Nanobody mutations at the interface with UPF0122 protein GX060_08955

The target is UPF0122 protein GX060_08955 from a Bacillota bacterium, possibly a single domain of it: MEHFIRVYQLFSFYGQLLTEKQRLAVEWYFGHDLSLAEIASELGISRQAVHDLLKRAEQTLTAYEEKLGLAESYARRQEQLAKLDQLLKQLRDDEADPRWQQVFALLAELSK

Starting nanobody, numbered sequentially along the chain: QVQLVETGGGSVQAGDSLTLSCAASERTFNPNFSGWYRQVPGKEREPVAALSRLGRRTNYADSVEGRFTISRDNAKNTMYLRMSSLKPEDTAVYYCAAIDFSVGRPGIDYWGQGTQVTVSS

Modelled complex:
């Protein structure tokens, strides 16, 4: 399900840049687990048109990420925050620990 | 607040089978995606299996495909991971996870506490 999760991640950043039909199709297909036939019935179009609509939506989301990199930047920031959280938990019982320098370096980097 | 609880972990020998369970604290909990992740000490959590809301779509990591099966019992509101033909490299802490689109953040919204699976050669 890496594909479903990946599409959802990109949709959370760029979904408002899709057309209304594209957003609905993505939400129903990936989010609510509707079939192409069920989506086609809801939108009043053919199953093939739903398939094409989803394919174009995924291409558009991917193109935005290739240009803007918001999902990649978010993942990197979350990784840095997780490292910071771990260091703070290890250090809170020892104020003289030299790892305080790492803490302030990470905070300075995240504040930029 | 929704809590996910894994059960069924333990120690087994290579070739054995084991089934993990994940129960949600709220019976009305109906996430958009549910799945299993695992973590070996010193490594990042990696995805193992995923299941869509209605169960129509499943996905497995290449290393477990054909050996592991994800499923859900809607009457019990419980997700399962049936692991067969276990190998020593399947040794890890296994976490259940869920994504709820209404939370509005990218990434996994709910994690369980983890259950240890150890496979001896």
């Amino acid at each position: 399900m890496e594909h479903f999760i990946r599409v959802y991640q990109l949709f959370s950043f760029y979904g408002q840049l899709l057309t209304e039909k594209q957003r609905l199709a993505v939400e129903w297909y990936f989010g609510h687990d509707l079939s192409l036939a069920e989506i086609a019935s809801e939108l009043g179009i053919s199953r093939q048109a739903v398939h094409d609509l989803l394919k174009r939506a995924e291409q558009t989301l991917t193109a935005y990420e290739e240009k803007l990199g918001l999902a990649e930047s978010y993942a990197r920031r979350q990784e840095q925050l997780a490292k910071l959280d771990q260091l703070l938990k290890q250090l809170r019982d020892d104020e003289a620990d030299p790892r305080w320098q790492q803490v302030f370096a990470l905070l300075a980097e995240l504040s930029k | 607040q929704v809590q996910l609880v894994e059960t069924g972990g333990g120690s087994v020998q290579a070739g054995d089978s084991l089934t993990l369970s994940c129960a949600a604290s709220e019976r009305t909990f109906n996430p958009n995606f549910s799945g299993w992740y695992r973590q070996v000490p010193g490594k990042e959590r990696e995805p193992v299996a995923a299941l869509s809301r209605l169960g129509r779509r499943t996905n497995y990591a290449d290393s477990v495909e054909g050996r592991f099966t994800i499923s859900r019992d809607n009457a019990k509101n419980t997700m399962y991971l049936r692991m067969s033909s276990l190998k020593p490299e399947d040794t890890a802490v296994y976490y259940c996870a869920a994504i709820d689109f209404s939370v509005g953040r990218p990434g996994i919204d709910y994690w369980g506490q983890g259950t240890q699976v150890t496979v001896s050669s």

All structures and effects described here are computed, not measured, and real binding may differ.

1. What do the nanobody mutations F33->L and R57->N do to the interaction with the target? Prediction: They loosen it. In CDR2, R57 forms a salt bridge with target D33 and reaches the backbone of target L34. The shorter, neutral asparagine loses both, though it hydrogen-bonds to target Y29 and D33. In CDR1, leucine trades target M1 for I5 and Y8, and the pose shifts. The lost charge is a plausible cause, but the starting design remains the parent either way.

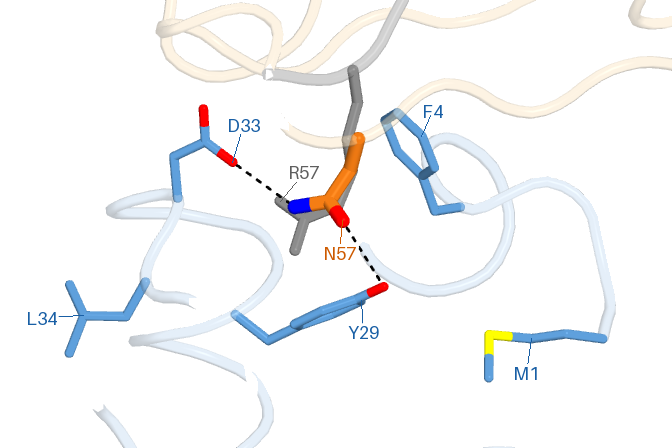
R57->N near target F4, Y29, D33 and L34, with the old side chain gray, the new one orange and target residues blue. Only one of the repeated predictions is pictured each time, with dashes for its possible hydrogen bonds; the text follows the consensus of the predictions, so the two can differ.

2. What would you expect S52->T with V103->L to do to binding strength, if anything? Prediction: Probably strengthen it. Threonine keeps the CDR2 serine's hydrogen bond to target D33 and, with its extra methyl group, also touches target F4. Neither side chain at CDR3 position 103 makes a lasting contact. Both mutations pass into the new parent.

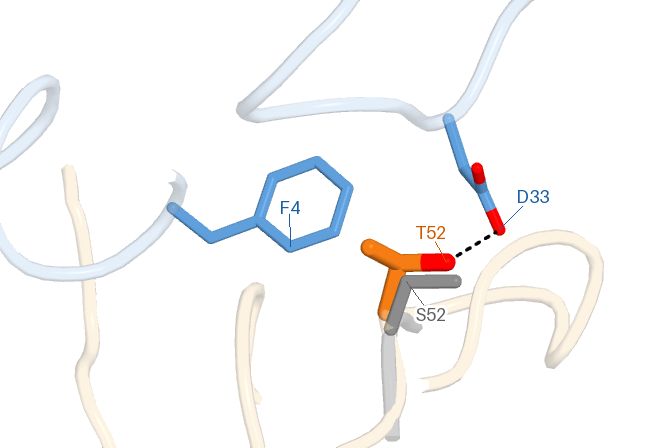
S52->T beside target F4 and D33.

3. Is binding preserved in the variant with T52->K, R56->N, N59->F and I99->M? Prediction: No, it is greatly reduced, and no reliable complex emerges. Lysine may be too long for the spot between target F4 and D33, while asparagine cannot replace R56's salt bridge to target E38. The parent's N59 and I99 contact target M1 and Y8, respectively, so those sites are altered too.

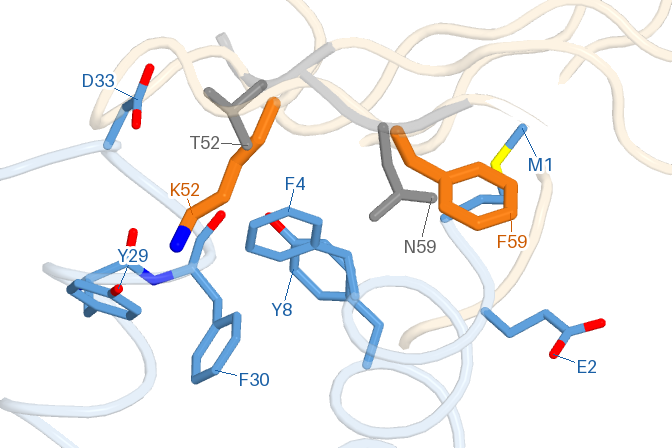
T52->K and N59->F overlaid on the parent's pose, near target M1, F4 and D33.

4. Does combining L54->S, R57->H, S102->P and P106->V improve binding, or is it a liability? Prediction: It is a severe liability, leaving the pose uncertain. Histidine, shorter and mostly neutral, is a poor substitute in R57's salt bridge to target D33, and serine offers that residue less cover than L54. Exchanging one proline for another elsewhere could also reshape CDR3, where P106 rests on target F13 and Y74.

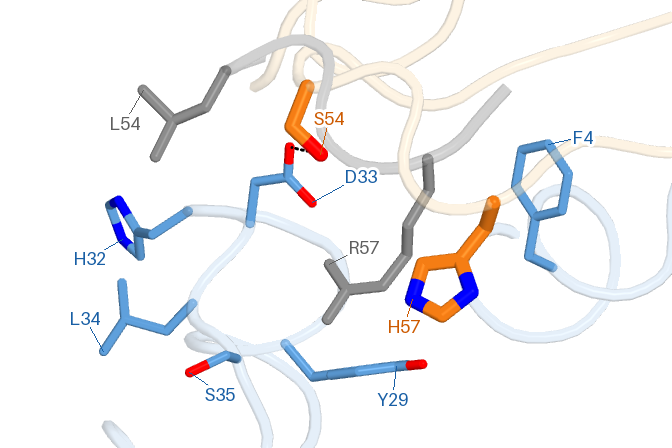
R57->H and L54->S near target Y29, D33 and L34.

5. Good or bad for binding: R53->N, L54->P, R56->K and G104->Q? Prediction: Very bad, with no dependable placement on the target. R53 hydrogen-bonds to target H32, and the backbone of nanobody residues 54 to 56 bonds to target D33. Proline lacks an amide hydrogen and could disrupt that cradle. Glutamine may also crowd target S12, which G104 just grazes.

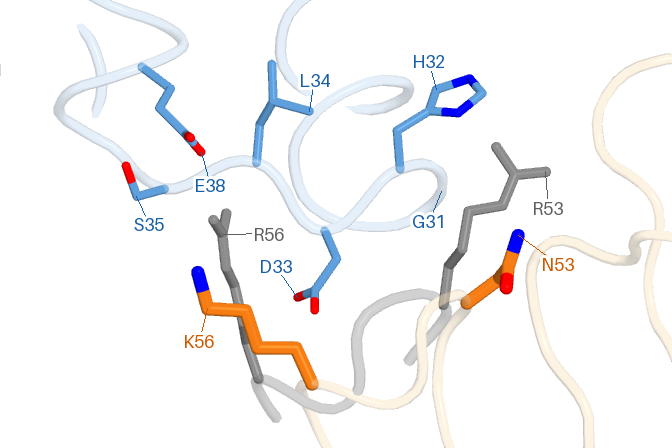
R56->K and R53->N near target H32, D33 and E38.

6. What do T52->S and P106->V do to the interaction? Prediction: They loosen it. Serine still bonds to target D33 but loses target F4. Valine keeps proline's contacts with target F13 and Y74 and adds Q9, so lost contact is not the issue there, though a less rigid CDR3 might be.

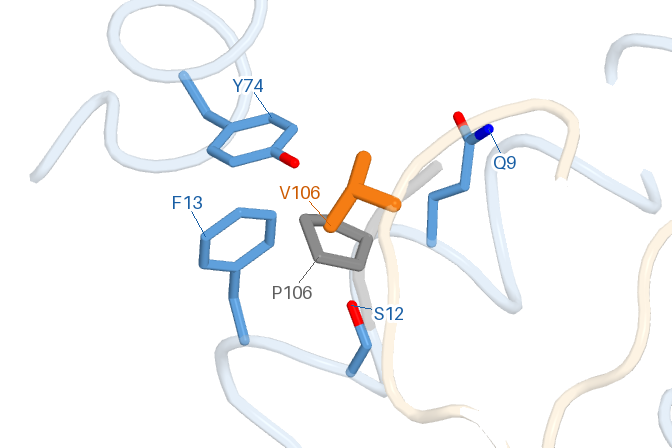
P106->V beside target Q9, F13 and Y74.

7. How would you expect R53->Y, L54->F, G55->N and P106->M to affect binding strength? Prediction: Probably weaken it sharply, and the model cannot settle on a pose. Bulkier residues at 53 to 55 may distort the CDR2 turn that holds target H32 and D33, especially without glycine's backbone freedom. Flexible methionine also replaces the proline ring against target F13 and Y74.

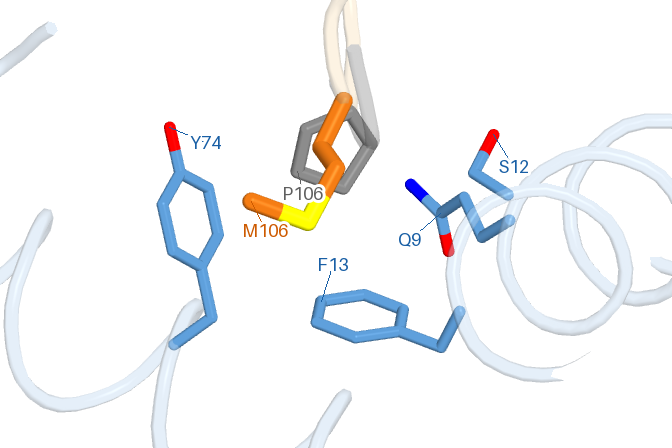
P106->M near target F13 and Y74.

8. Is binding preserved with N32->D and R53->D? Prediction: No, it falls steeply, and the docking becomes unreliable. The parent's N32 hydrogen-bonds to the backbone of target G31, and R53 to target H32. Aspartates are poor hydrogen-bond donors and bring negative charge toward the acidic target D33, either of which could explain the loss.

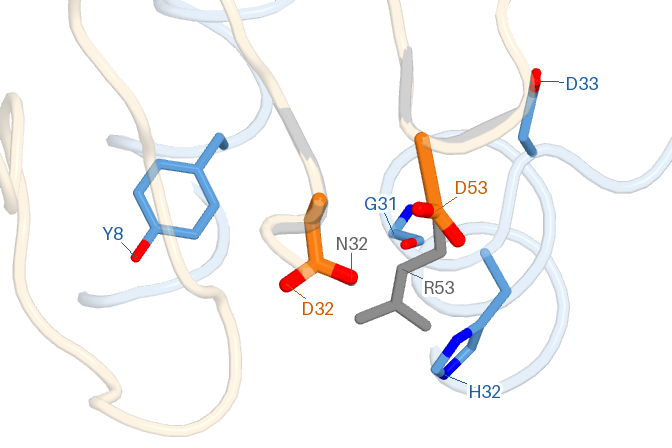
N32->D and R53->D near target G31, H32 and D33.

9. Does T52->H with R57->V improve binding, or is it a liability? Prediction: It is a major liability, yielding no trustworthy complex. Valine can supply neither R57's salt bridge to target D33 nor its side-chain hydrogen bonds to target Y29 and L34. Histidine may also overfill threonine's space next to target F4.

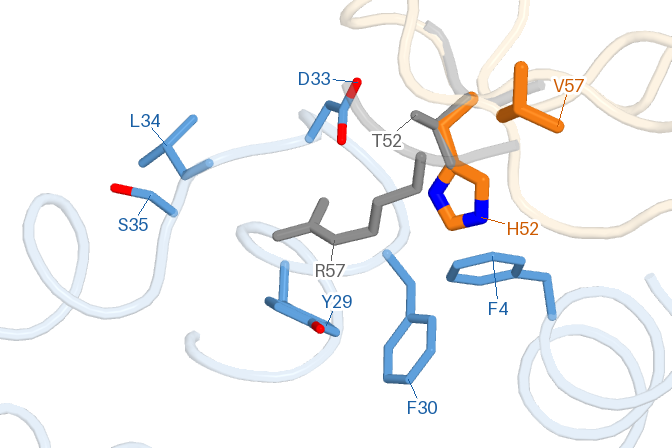
T52->H and R57->V superimposed on the parent's pose, near target F4, Y29 and D33.

10. Good or bad for binding: T52->S alone? Prediction: Neither, and the parent stays. Serine gives up the packing against target F4 and D33 but retains the hydrogen bond, so the methyl group seems dispensable. This points to P106->V as the cost in variant 6, and to V103->L as the gain in variant 2, although contacts do not explain that gain.

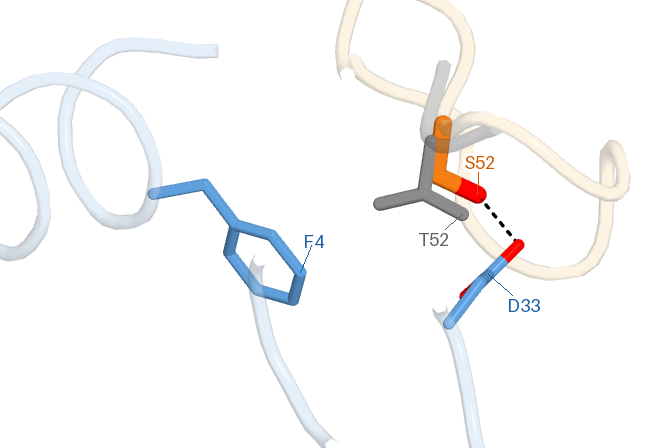
T52->S beside target F4 and D33.

11. What do F33->W, A50->G, R53->K and F101->Y do to the interaction? Prediction: Nothing notable; it holds. Tryptophan touches target F4 as well as I5, while glycine loses target M1. Lysine lies against target H32 without arginine's hydrogen bond. In CDR3, tyrosine keeps target Y8, adds a backbone hydrogen bond to it, and swaps target F11 and E27 for F30 and G31. Gains and losses may cancel, and the parent is unchanged.

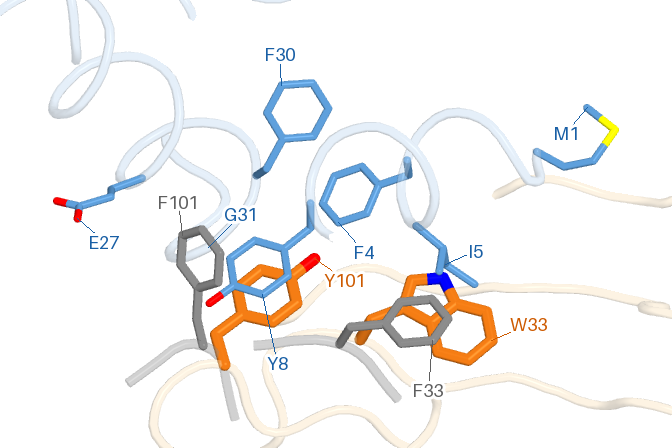
F101->Y and F33->W near target F4, I5, Y8 and F30.

12. What would you expect L54->N with F101->V to do to binding strength? Prediction: Probably weaken it. Asparagine keeps leucine's contacts with target D33, but neighbouring R53 and G55 lose their hydrogen bonds to target H32 and D33. Valine retains target Y8 yet appears too short to reach F11 and E27. Either change could be responsible.

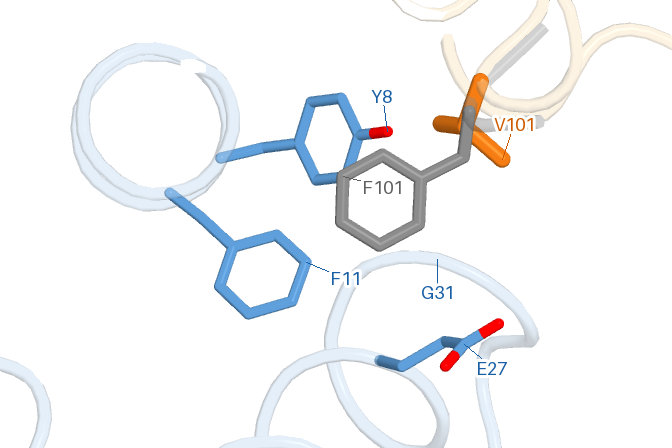
F101->V near target Y8, F11 and E27.

13. Is binding preserved in the F101->M variant? Prediction: Preserved and improved. Methionine keeps target Y8 and E27 and exchanges F11 for G31. A long, flexible, nonpolar chain may fit this surface better than a rigid ring. This variant becomes the parent.

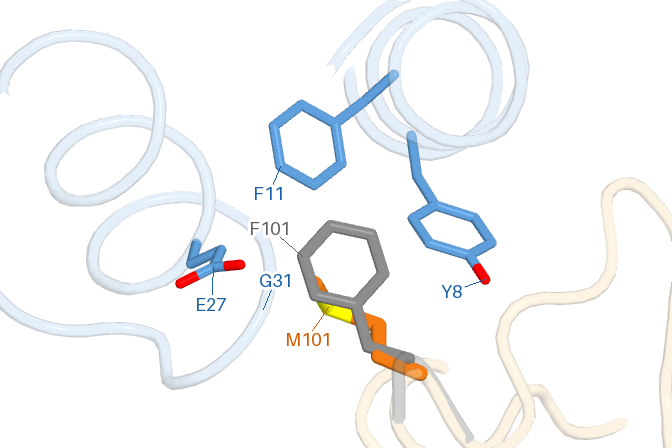
F101->M beside target Y8, F11, E27 and G31.

14. Does the set A50->V, R56->H, R57->F and P106->V improve binding, or is it a liability? Prediction: It is a serious liability, with no convincing pose. Replacing both arginines removes the charges that pair with target E38 and D33. Valine may crowd target E2 and F4 where A50 sits, and P106->V is already suspect.

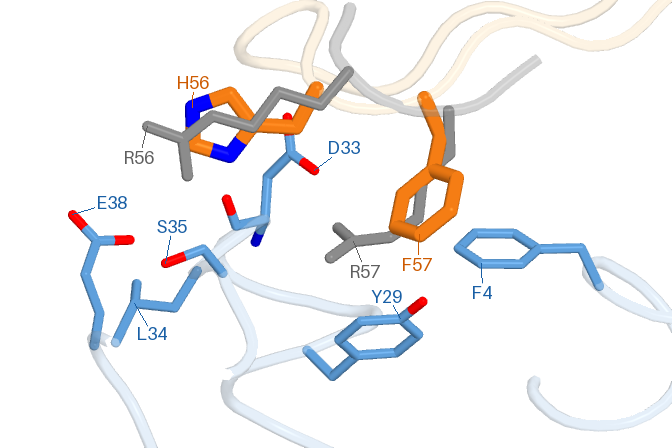
R57->F and R56->H near target Y29, D33 and E38.

15. Good or bad for binding: S34->M, R57->K, S102->G and D109->T? Prediction: Good. Lysine preserves the salt bridge to target D33 and the contacts with F4 and Y29, though not the bond to L34. Nanobody M34 and T109 make no lasting contact, and G102 only brushes target Y8 and S12. Meanwhile, nanobody N32, M101 and L103 gain contact with target Y8, Q9 and F11, respectively, suggesting that the loops resettle. No single mutation can be credited, and all are carried forward.

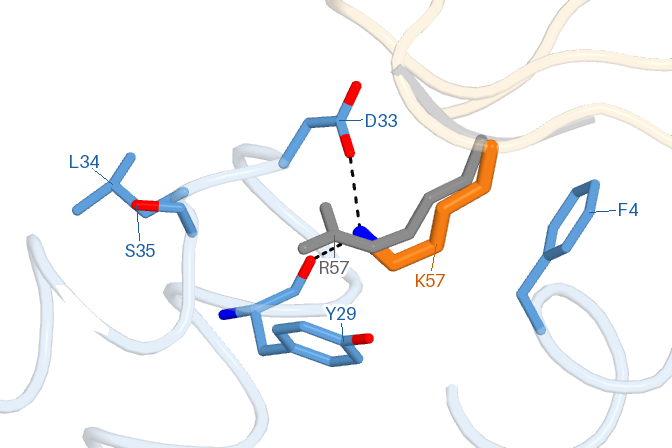
R57->K near target F4, Y29, D33 and L34.

16. What do N32->W and M101->V do to the interaction? Prediction: They loosen it greatly. Tryptophan spreads across target Y8, F11, E27, F30 and G31 but forfeits asparagine's hydrogen bond to the G31 backbone. Valine loses target Q9 and scarcely reaches Y8. The added bulk in CDR1 apparently cannot offset these losses.

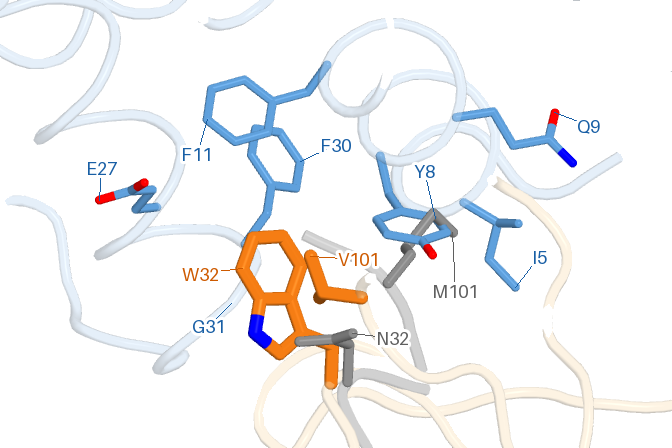
N32->W and M101->V near target Y8, Q9, F11 and G31.

17. How would you expect K57->R with T109->D to affect binding strength? Prediction: Probably weaken it. Arginine regains hydrogen bonds to target Y29 and L34, and nanobody residue 109 stays out of contact. However, the contacts with target Y8, Q9 and F11 gained in variant 15 disappear. K57, T109 or both therefore seem to support that arrangement.

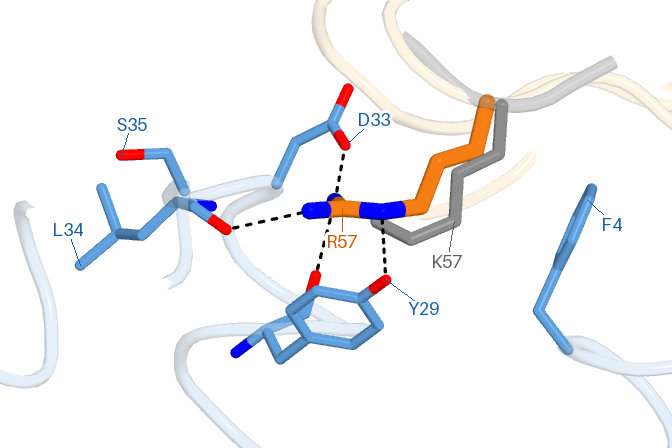
K57->R near target Y29, D33 and L34.

The best design is variant 15, which carries S34->M, S52->T, R57->K, F101->M, S102->G, V103->L and D109->T. It has a confidently modelled interface and is predicted to bind far better than the start: QVQLVETGGGSVQAGDSLTLSCAASERTFNPNFMGWYRQVPGKEREPVAALTRLGRKTNYADSVEGRFTISRDNAKNTMYLRMSSLKPEDTAVYYCAAIDMGLGRPGITYWGQGTQVTVSS

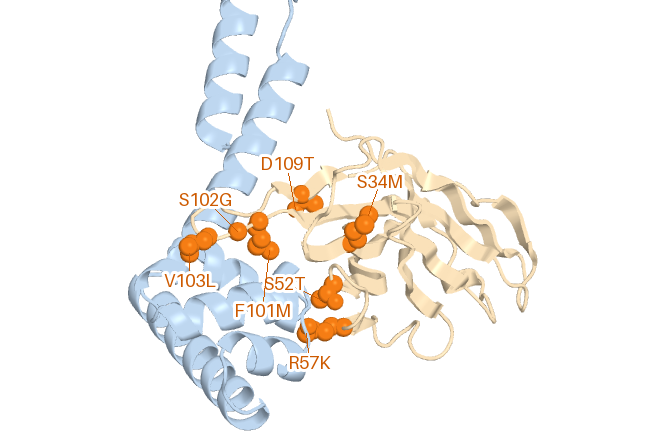
The final complex, with the target pale blue, the nanobody pale orange and side chains that differ from the start as orange spheres.

What does this target want from a binder? The predictions favor a CDR2 that surrounds target D33 with a small hydroxyl side chain at 52, an intact backbone turn at 54 to 56 and a positive charge at 57, lysine in the best design. Alongside, nanobody R56 pairs with target E38, R53 meets target H32, and N32 bonds to the backbone of target G31.

On the target's helices they favor nonpolar side chains: nanobody F33 against F4, I5 and Y8, M101 against Y8 and Q9, L103 against F11, G15, Q16 and R23, and P106 against F13 and Y74. Nanobody G104 adds a backbone bond to target S12.

Judging mostly from combined mutations, they argue against losing the charges at 56 and 57, placing acids at 32 and 53, crowding 52 or the CDR2 turn, shortening 101 to valine, and replacing P106.